A minibinder against the acyl carrier protein of Gimesia

The target, Gimesia acyl carrier protein: MGIDLLDLVFRVEKRFEIKIPRDKVHELLNNGNTFDPPPNRWIDFRVSDFLELIEVLMAEQKPESKLNIFEGVKQDIMDCLLVEEEEVTLNAWMARDLGME

The starting binder, 89 residues long: MRRRRERERDRDRDWLREILKELRKIFREARKKGGFTPEEMRERFEEIFSRMGVSSERQRYIREKLLRLVEYEDDAEEFIDDLEEFLLA

Predicted structure:
């Protein structure tokens, strides 16, 4: 559980005017250790994993929204982690590829 | 090696715990006074970091992230709550 992830969560909550339940954040970090090796304190996840969470929450909380979810999440990742747009692909790993701490 | 890493993590965690305690006092003071401007909040944050010390690269990174919160006073308090829950629990 890193300070960058919480920063990202705040940025996304503000952009889309949604609430991301913290138990869902915990699920991203602990649910389905599908990767070997184990993380220090949390499990790395892909941009697509985070995006899927936000898409579900937007469908529940802001079904009328016209915002482009991926473009907004991509911008927040870029601003949060100081990475280039070309680096933020669906398959990119948040920690090992994008440097999330 | 493992003992050294654990002591460094414990030190940064204790440092962060004390920093967050001080930041909560600032938010309580702001609430009593009807808010602080972003400049007033930044000044108070900086005073805390100066008094507590910022000695590691990890601590400098955390300081930078926390200073961005000065622009989002209400969100900053929630962020501090989340930090305690996620990083210090």
């Amino acid at each position: 559980m890193g300070i960058d992830l919480l920063d990202l969560v705040f940025r996304v909550e503000k952009r889309f005017e949604i609430k991301i339940p913290r138990d869902k954040v915990h699920e991203l970090l602990n649910n389905g250790n599908t990767f070997d090796p184990p993380p220090n304190r949390w499990i790395d996840f892909r941009v697509s994993d985070f995006l899927e969470l936000i898409e579900v929450l937007m469908a529940e909380q802001k079904p009328e929204s016209k915002l482009n979810i991926f473009e907004g999440v991509k911008q927040d990742i870029m601003d949060c982690l100081l990475v280039e747009e070309e680096e933020v692909t669906l398959n990119a790993w948040m920690a090992r590829d994008l440097g999330m701490e | 090696m493992r003992r050294r890493r654990e002591r460094e993590r414990d030190r940064d965690r204790d440092w962060l715990r004390e920093i967050l305690k001080e930041l909560r006092k600032i938010f309580r003071e702001a609430r009593k006074k009807g808010g602080f401007t972003p400049e007033e909040m930044r000044e108070r944050f900086e005073e805390i970091f100066s008094r507590m010390g910022v000695s590691s690269e990890r601590q400098r990174y955390i300081r930078e992230k926390l200073l961005r919160l000065v622009e989002y006073e209400d969100d900053a308090e929630e962020f501090i709550d989340d930090l305690e829950e996620f990083l210090l629990a």

The site was largely helical: a hydrophobic patch of target I3, L6 and F10, bordered by acidic D4, D7 and E101 and basic R11, K14 and R22. Binder helix 3 faced the acids, while helix 4 lay across the patch and reached target H26. All structures and binding outcomes here come from computation, not measurement.

1. With L69H+I80V adopted, the target was predicted to be held more tightly. Binder L69 had only grazed target F10; histidine packed against that ring and hydrogen-bonded to target D7, although binder R68 lost its salt bridge there. Position 80 made no lasting contact either way. A polar ring plausibly suited the edge of the patch, but neither edit was tested alone. This mutant became the current lead.

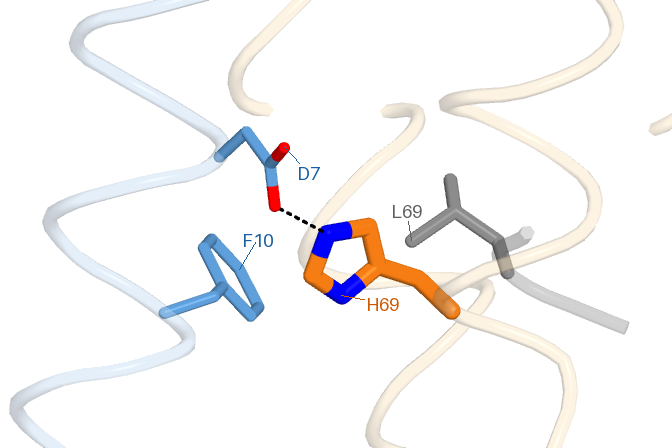
L69H beside target D7 and F10, with the old side chain gray, the new one orange and target residues blue. Dashes in these pictures mark polar contacts in a single prediction; the text counts only contacts that most of the models share.

2. Y61K: a better predicted binder. The tyrosine had rested on target I3 and D4, hydrogen-bonding to the latter. Lysine kept the packing and formed salt bridges to target D4 and E101, so charge complementarity probably explained the gain. The edit was carried forward.

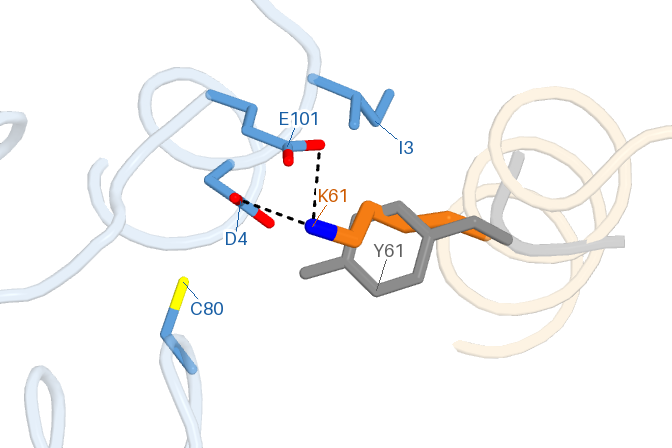
Y61K with target I3, D4, C80 and E101.

3. The thing to know about K65H+H69N is that it greatly weakened the modelled interaction. Binder K65 had paired with target D4 and D7 and hydrogen-bonded to the target backbone at C80, while binder H69 engaged target D7 and F10. The shorter replacements may have been unable to sustain that network, but the mutant could not be placed reliably. It was dropped.

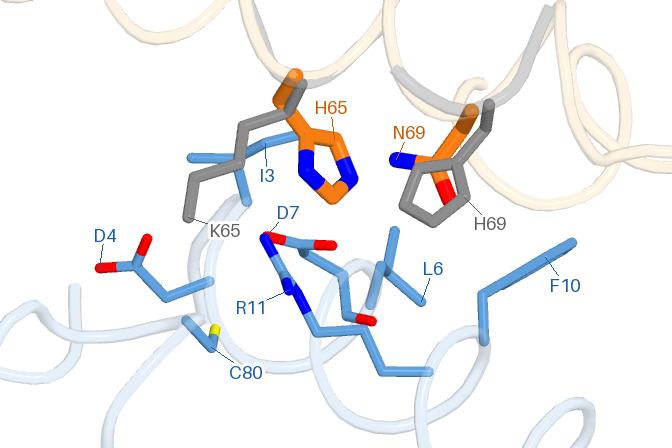
K65H+H69N laid onto the earlier design's pose, near target D4, D7, F10 and C80.

4. Introducing F79W brought a decline in predicted binding. Binder F79 had covered target I3, L6 and F10. Tryptophan traded I3 for target D7, and binder I62 and L83 lost their respective contacts with target I3 and L6. The larger ring apparently disturbed its neighbours, and phenylalanine stayed.

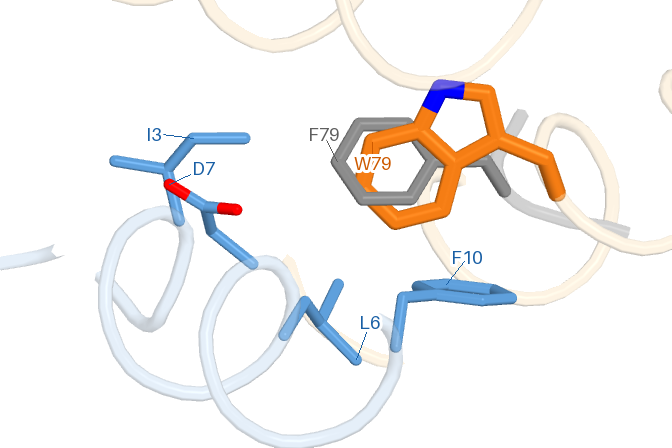
F79W against target I3, L6, D7 and F10.

5. With F79M+D82E in place, the target was expected to be held more weakly. Methionine also gave up target I3. At binder position 82, glutamate still touched target L6 but lost the aspartate's salt bridge to target R22. Either the missing ring or the longer acid could have been responsible; neither edit was kept.

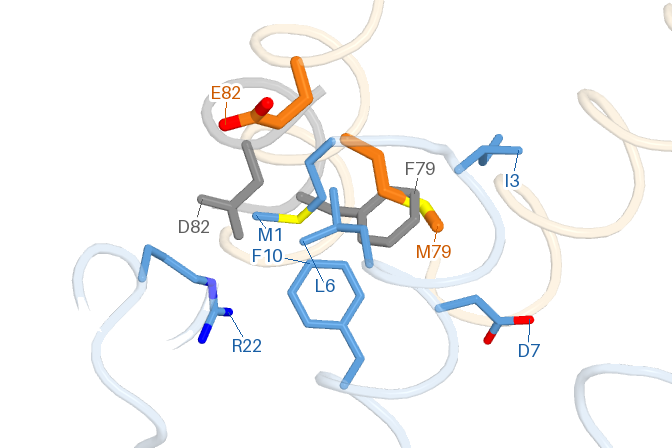
F79M+D82E with target I3, L6, F10 and R22.

6. F86Y+L87E: a worse binder, as modelled. Binder F86 had nestled among target L6, R22, V25, H26 and L29, whereas tyrosine touched only target M1 and H26. Binder E87 replaced leucine's packing on target M1 and G2 with a hydrogen bond to the backbone of target I3. That bond probably did not repay the lost packing, and the current lead stood.

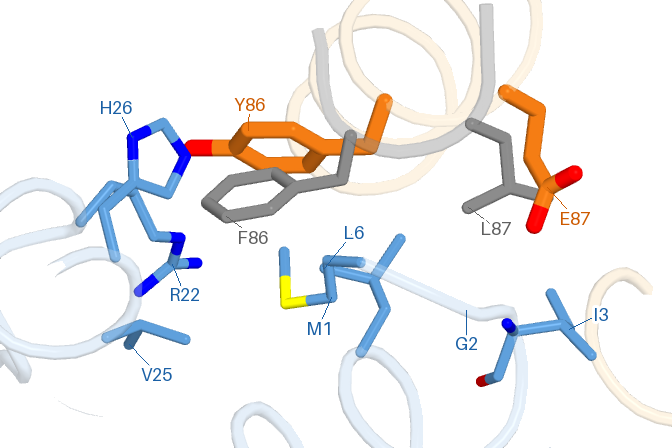
F86Y+L87E among target M1, G2, I3, L6, R22, V25 and H26.

7. The point about R68Y+F79N is that it weakened the computed interaction. Binder Y68 hydrogen-bonded to target R11, removing a like-charge pairing but also a salt bridge to target D7. Binder N79 kept target F10 and lost I3 and L6, as might be expected of a small polar group on a greasy surface. The pair was discarded.

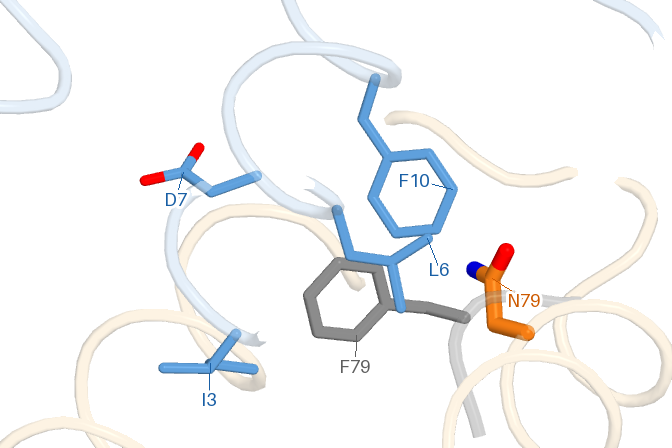
F79N facing target I3, L6, D7 and F10.

8. Introducing E57R+R68Y gave an improvement in predicted binding. Binder E57 had lacked a stable partner, but arginine formed a salt bridge to target E101. Binder Y68 gave up the bridge to target D7, yet lay against target R11 without arginine's repulsion. Either edit may have helped, and the result cast suspicion on F79N in the previous mutant. This became the current lead.

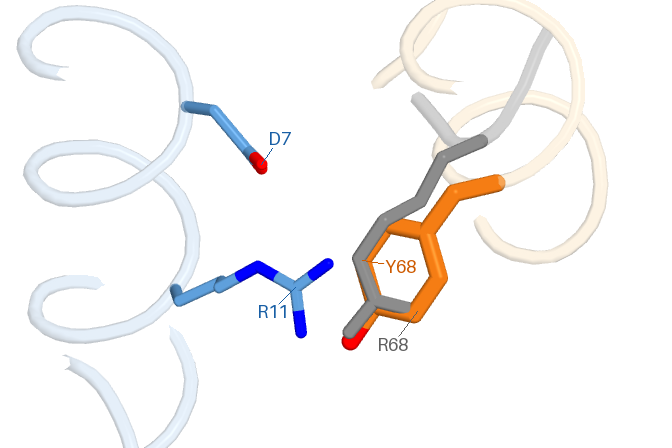
R68Y beside target D7 and R11.

9. With L16V+A30S, the target was predicted to be held about as tightly. Both positions lay in binder helix 1, and neither engaged the target before or after. Contacts gained elsewhere, including a salt bridge from binder E73 to target K14, brought no clear benefit, so the edits were left behind.

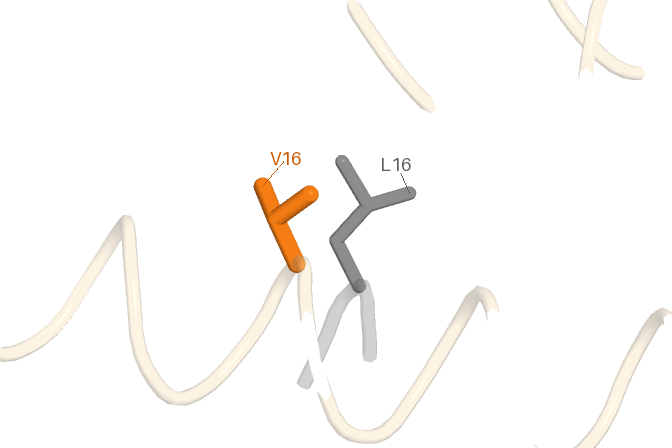
L16V, with no target residue near enough to draw.

10. K65E+D82A: a far worse predicted binder. Glutamate put negative charge beside target D4 and D7, the lysine's former partners, and nearby binder K61 lost its packing and its bridge to target E101. Binder A82 still touched target L6 and F10 but could not pair with target R22. Electrostatics probably suffered on both helices, and the mutant was dropped.

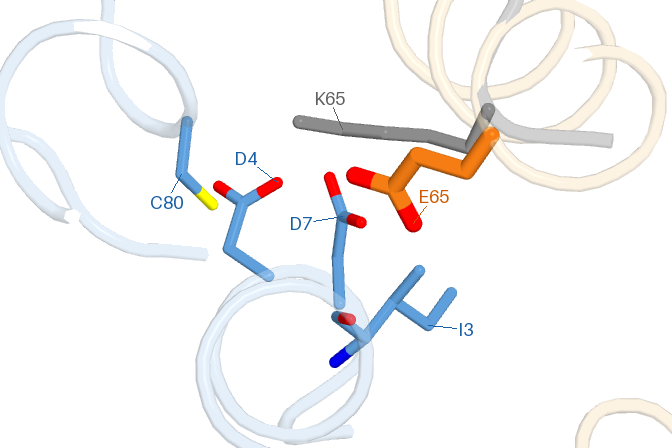
K65E with target I3, D4, D7 and C80.

11. The thing to know about A76P is that it left the modelled interaction essentially alone. Neither side chain held a target contact, and proline is often tolerated near the start of a helix, as here in helix 4. Neighbouring contacts shuffled, but the current lead was retained.

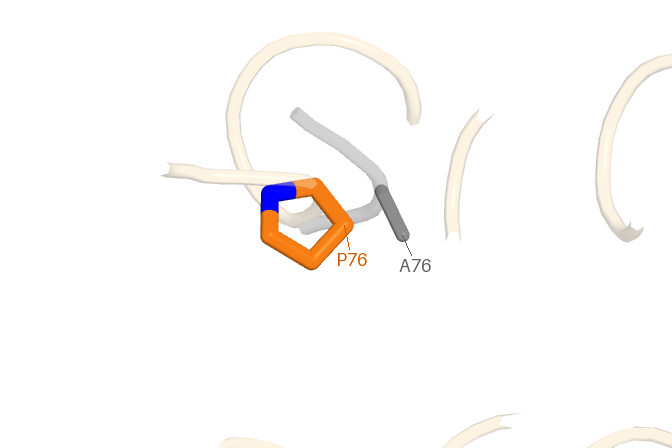
A76P, with no target residue within drawing range.

12. Introducing D75E+F79W produced a decline in computed binding. Binder position 75 exchanged packing on target F10 for a salt bridge to target K14, while tryptophan touched the same target residues as phenylalanine. The contacts did not explain the decline, though it echoed F79W alone. Neither edit was kept.

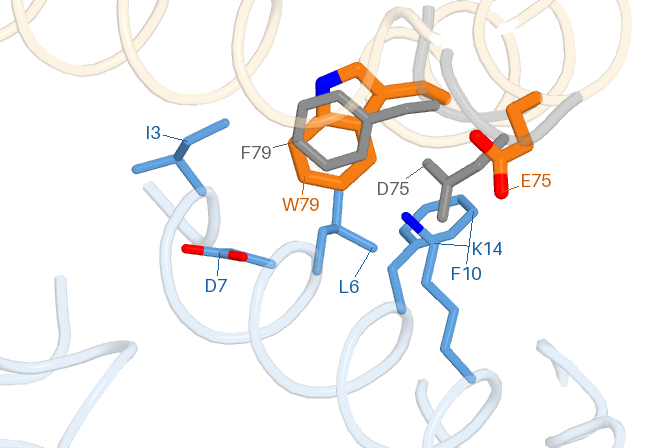
D75E+F79W with target I3, L6, D7, F10 and K14.

13. With Y68R+H69L, the target was expected to be held more weakly. Both edits restored starting residues. Arginine regained its bridge to target D7 but again set positive charge beside target R11; leucine touched target F10 without histidine's hydrogen bond to D7. Repulsion, the missing bond or both may have mattered, and the current lead stood.

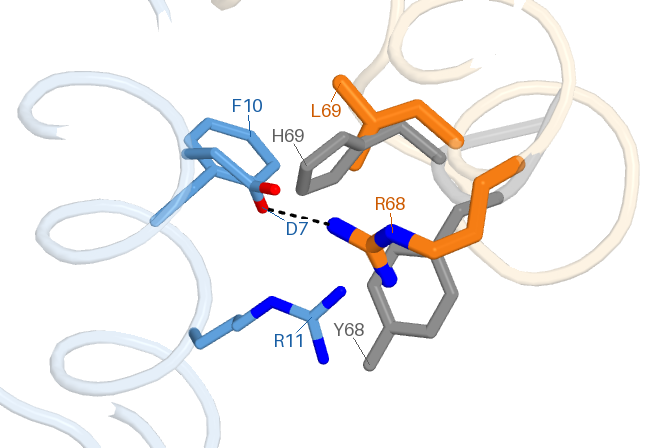
Y68R+H69L beside target D7, F10 and R11.

14. Y72D+D82Y: a much worse binder in the prediction. In the binder's loop, Y72 had leaned on target K14, whereas aspartate found no lasting partner. Binder Y82 packed on target L6, F10 and R22 and hydrogen-bonded to the backbone of target I20, but forfeited aspartate's salt bridge to R22. Binder E85 took up that pairing, apparently without making good the losses. The mutant was discarded.

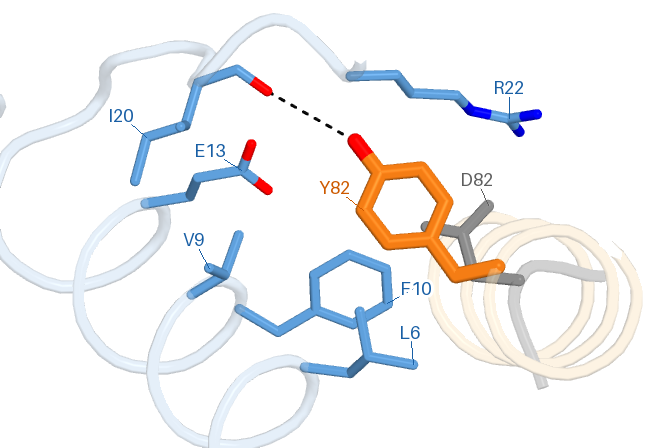
D82Y among target L6, V9, F10, E13, I20 and R22.

15. The point about K61L is that it sharply weakened the predicted interaction. Lysine's bridges to target D4 and E101 disappeared, along with its packing on target I3. The binder shifted, leaving leucine just brushing target R11. This suggested that the lysine helped position helix 3, and it was retained.

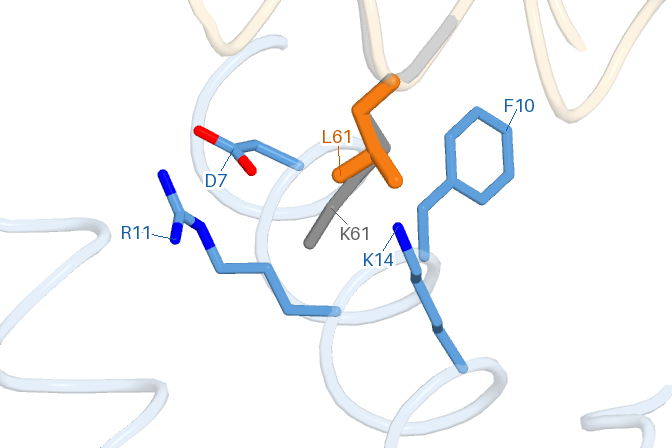
K61L, with the old binder laid onto the new pose, near target D7, F10, R11 and K14.

16. Introducing R58M+E71G+L83I yielded an improvement in modelled binding. Binder M58 packed against target E101, where the arginine had by then no persistent contact. Binder I83 kept target I3 but released L6, and binder position 71 stayed out of contact. Hydrogen bonds also appeared from binder Y68 to target R11 and binder E85 to target H26. No edit could be credited individually, and all were carried forward.

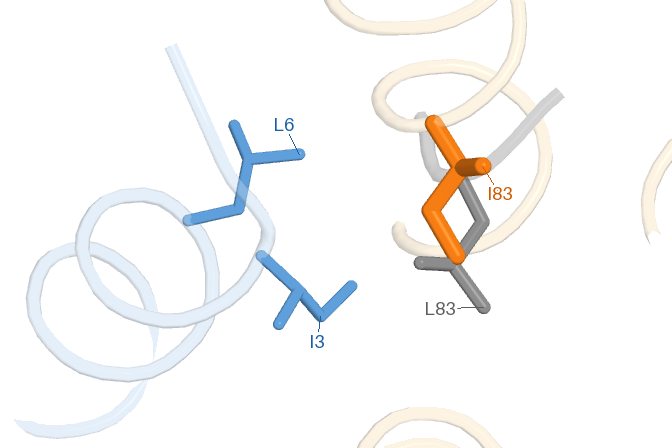
L83I against target I3 and L6.

17. With Y68F, the target was predicted to be held about equally tightly. Phenylalanine lost the hydrogen bond to target R11 but still lay against it, suggesting that the hydroxyl added little. The current lead kept its tyrosine.

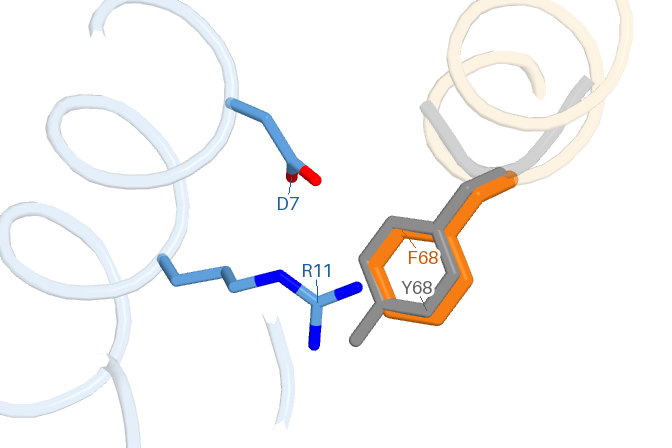
Y68F beside target D7 and R11.

The best design was mutant 16, carrying E57R+R58M+Y61K+R68Y+L69H+E71G+I80V+L83I. Its interface was confidently modelled, and it was predicted to bind far better than the starting design.

Its sequence: MRRRRERERDRDRDWLREILKELRKIFREARKKGGFTPEEMRERFEEIFSRMGVSSRMQRKIREKLLYHVGYEDDAEEFVDDIEEFLLA

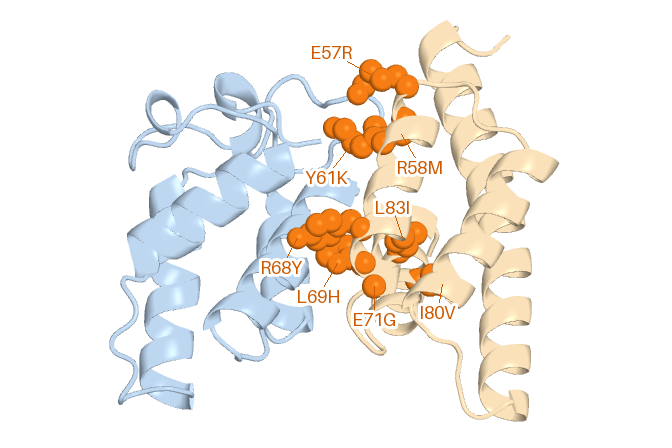
The final complex, target pale blue and binder pale orange, with side chains that differ from the start as orange spheres.

On binder helix 3, the predictions favored lysines at 61 and 65, facing the acidic cluster of target D4, D7 and E101. They accepted either tyrosine or phenylalanine at binder 68, against target R11. Binder H69, spanning target D7 and F10, and binder R57 and M58, beside target E101, belonged to improved mutants, though none was isolated.

On binder helix 4, they favored F79 over the hydrophobic patch; every mutant with a larger, more flexible or polar residue there fared worse. Paired edits also pointed to keeping binder D82 for target R22, binder F86 for the surface around target V25, and the binder's loop Y72 for target K14. Above all, the predictions argued against removing or reversing positive charge opposite the target's acids, and suggested that a new polar contact seldom made up for lost aromatic packing.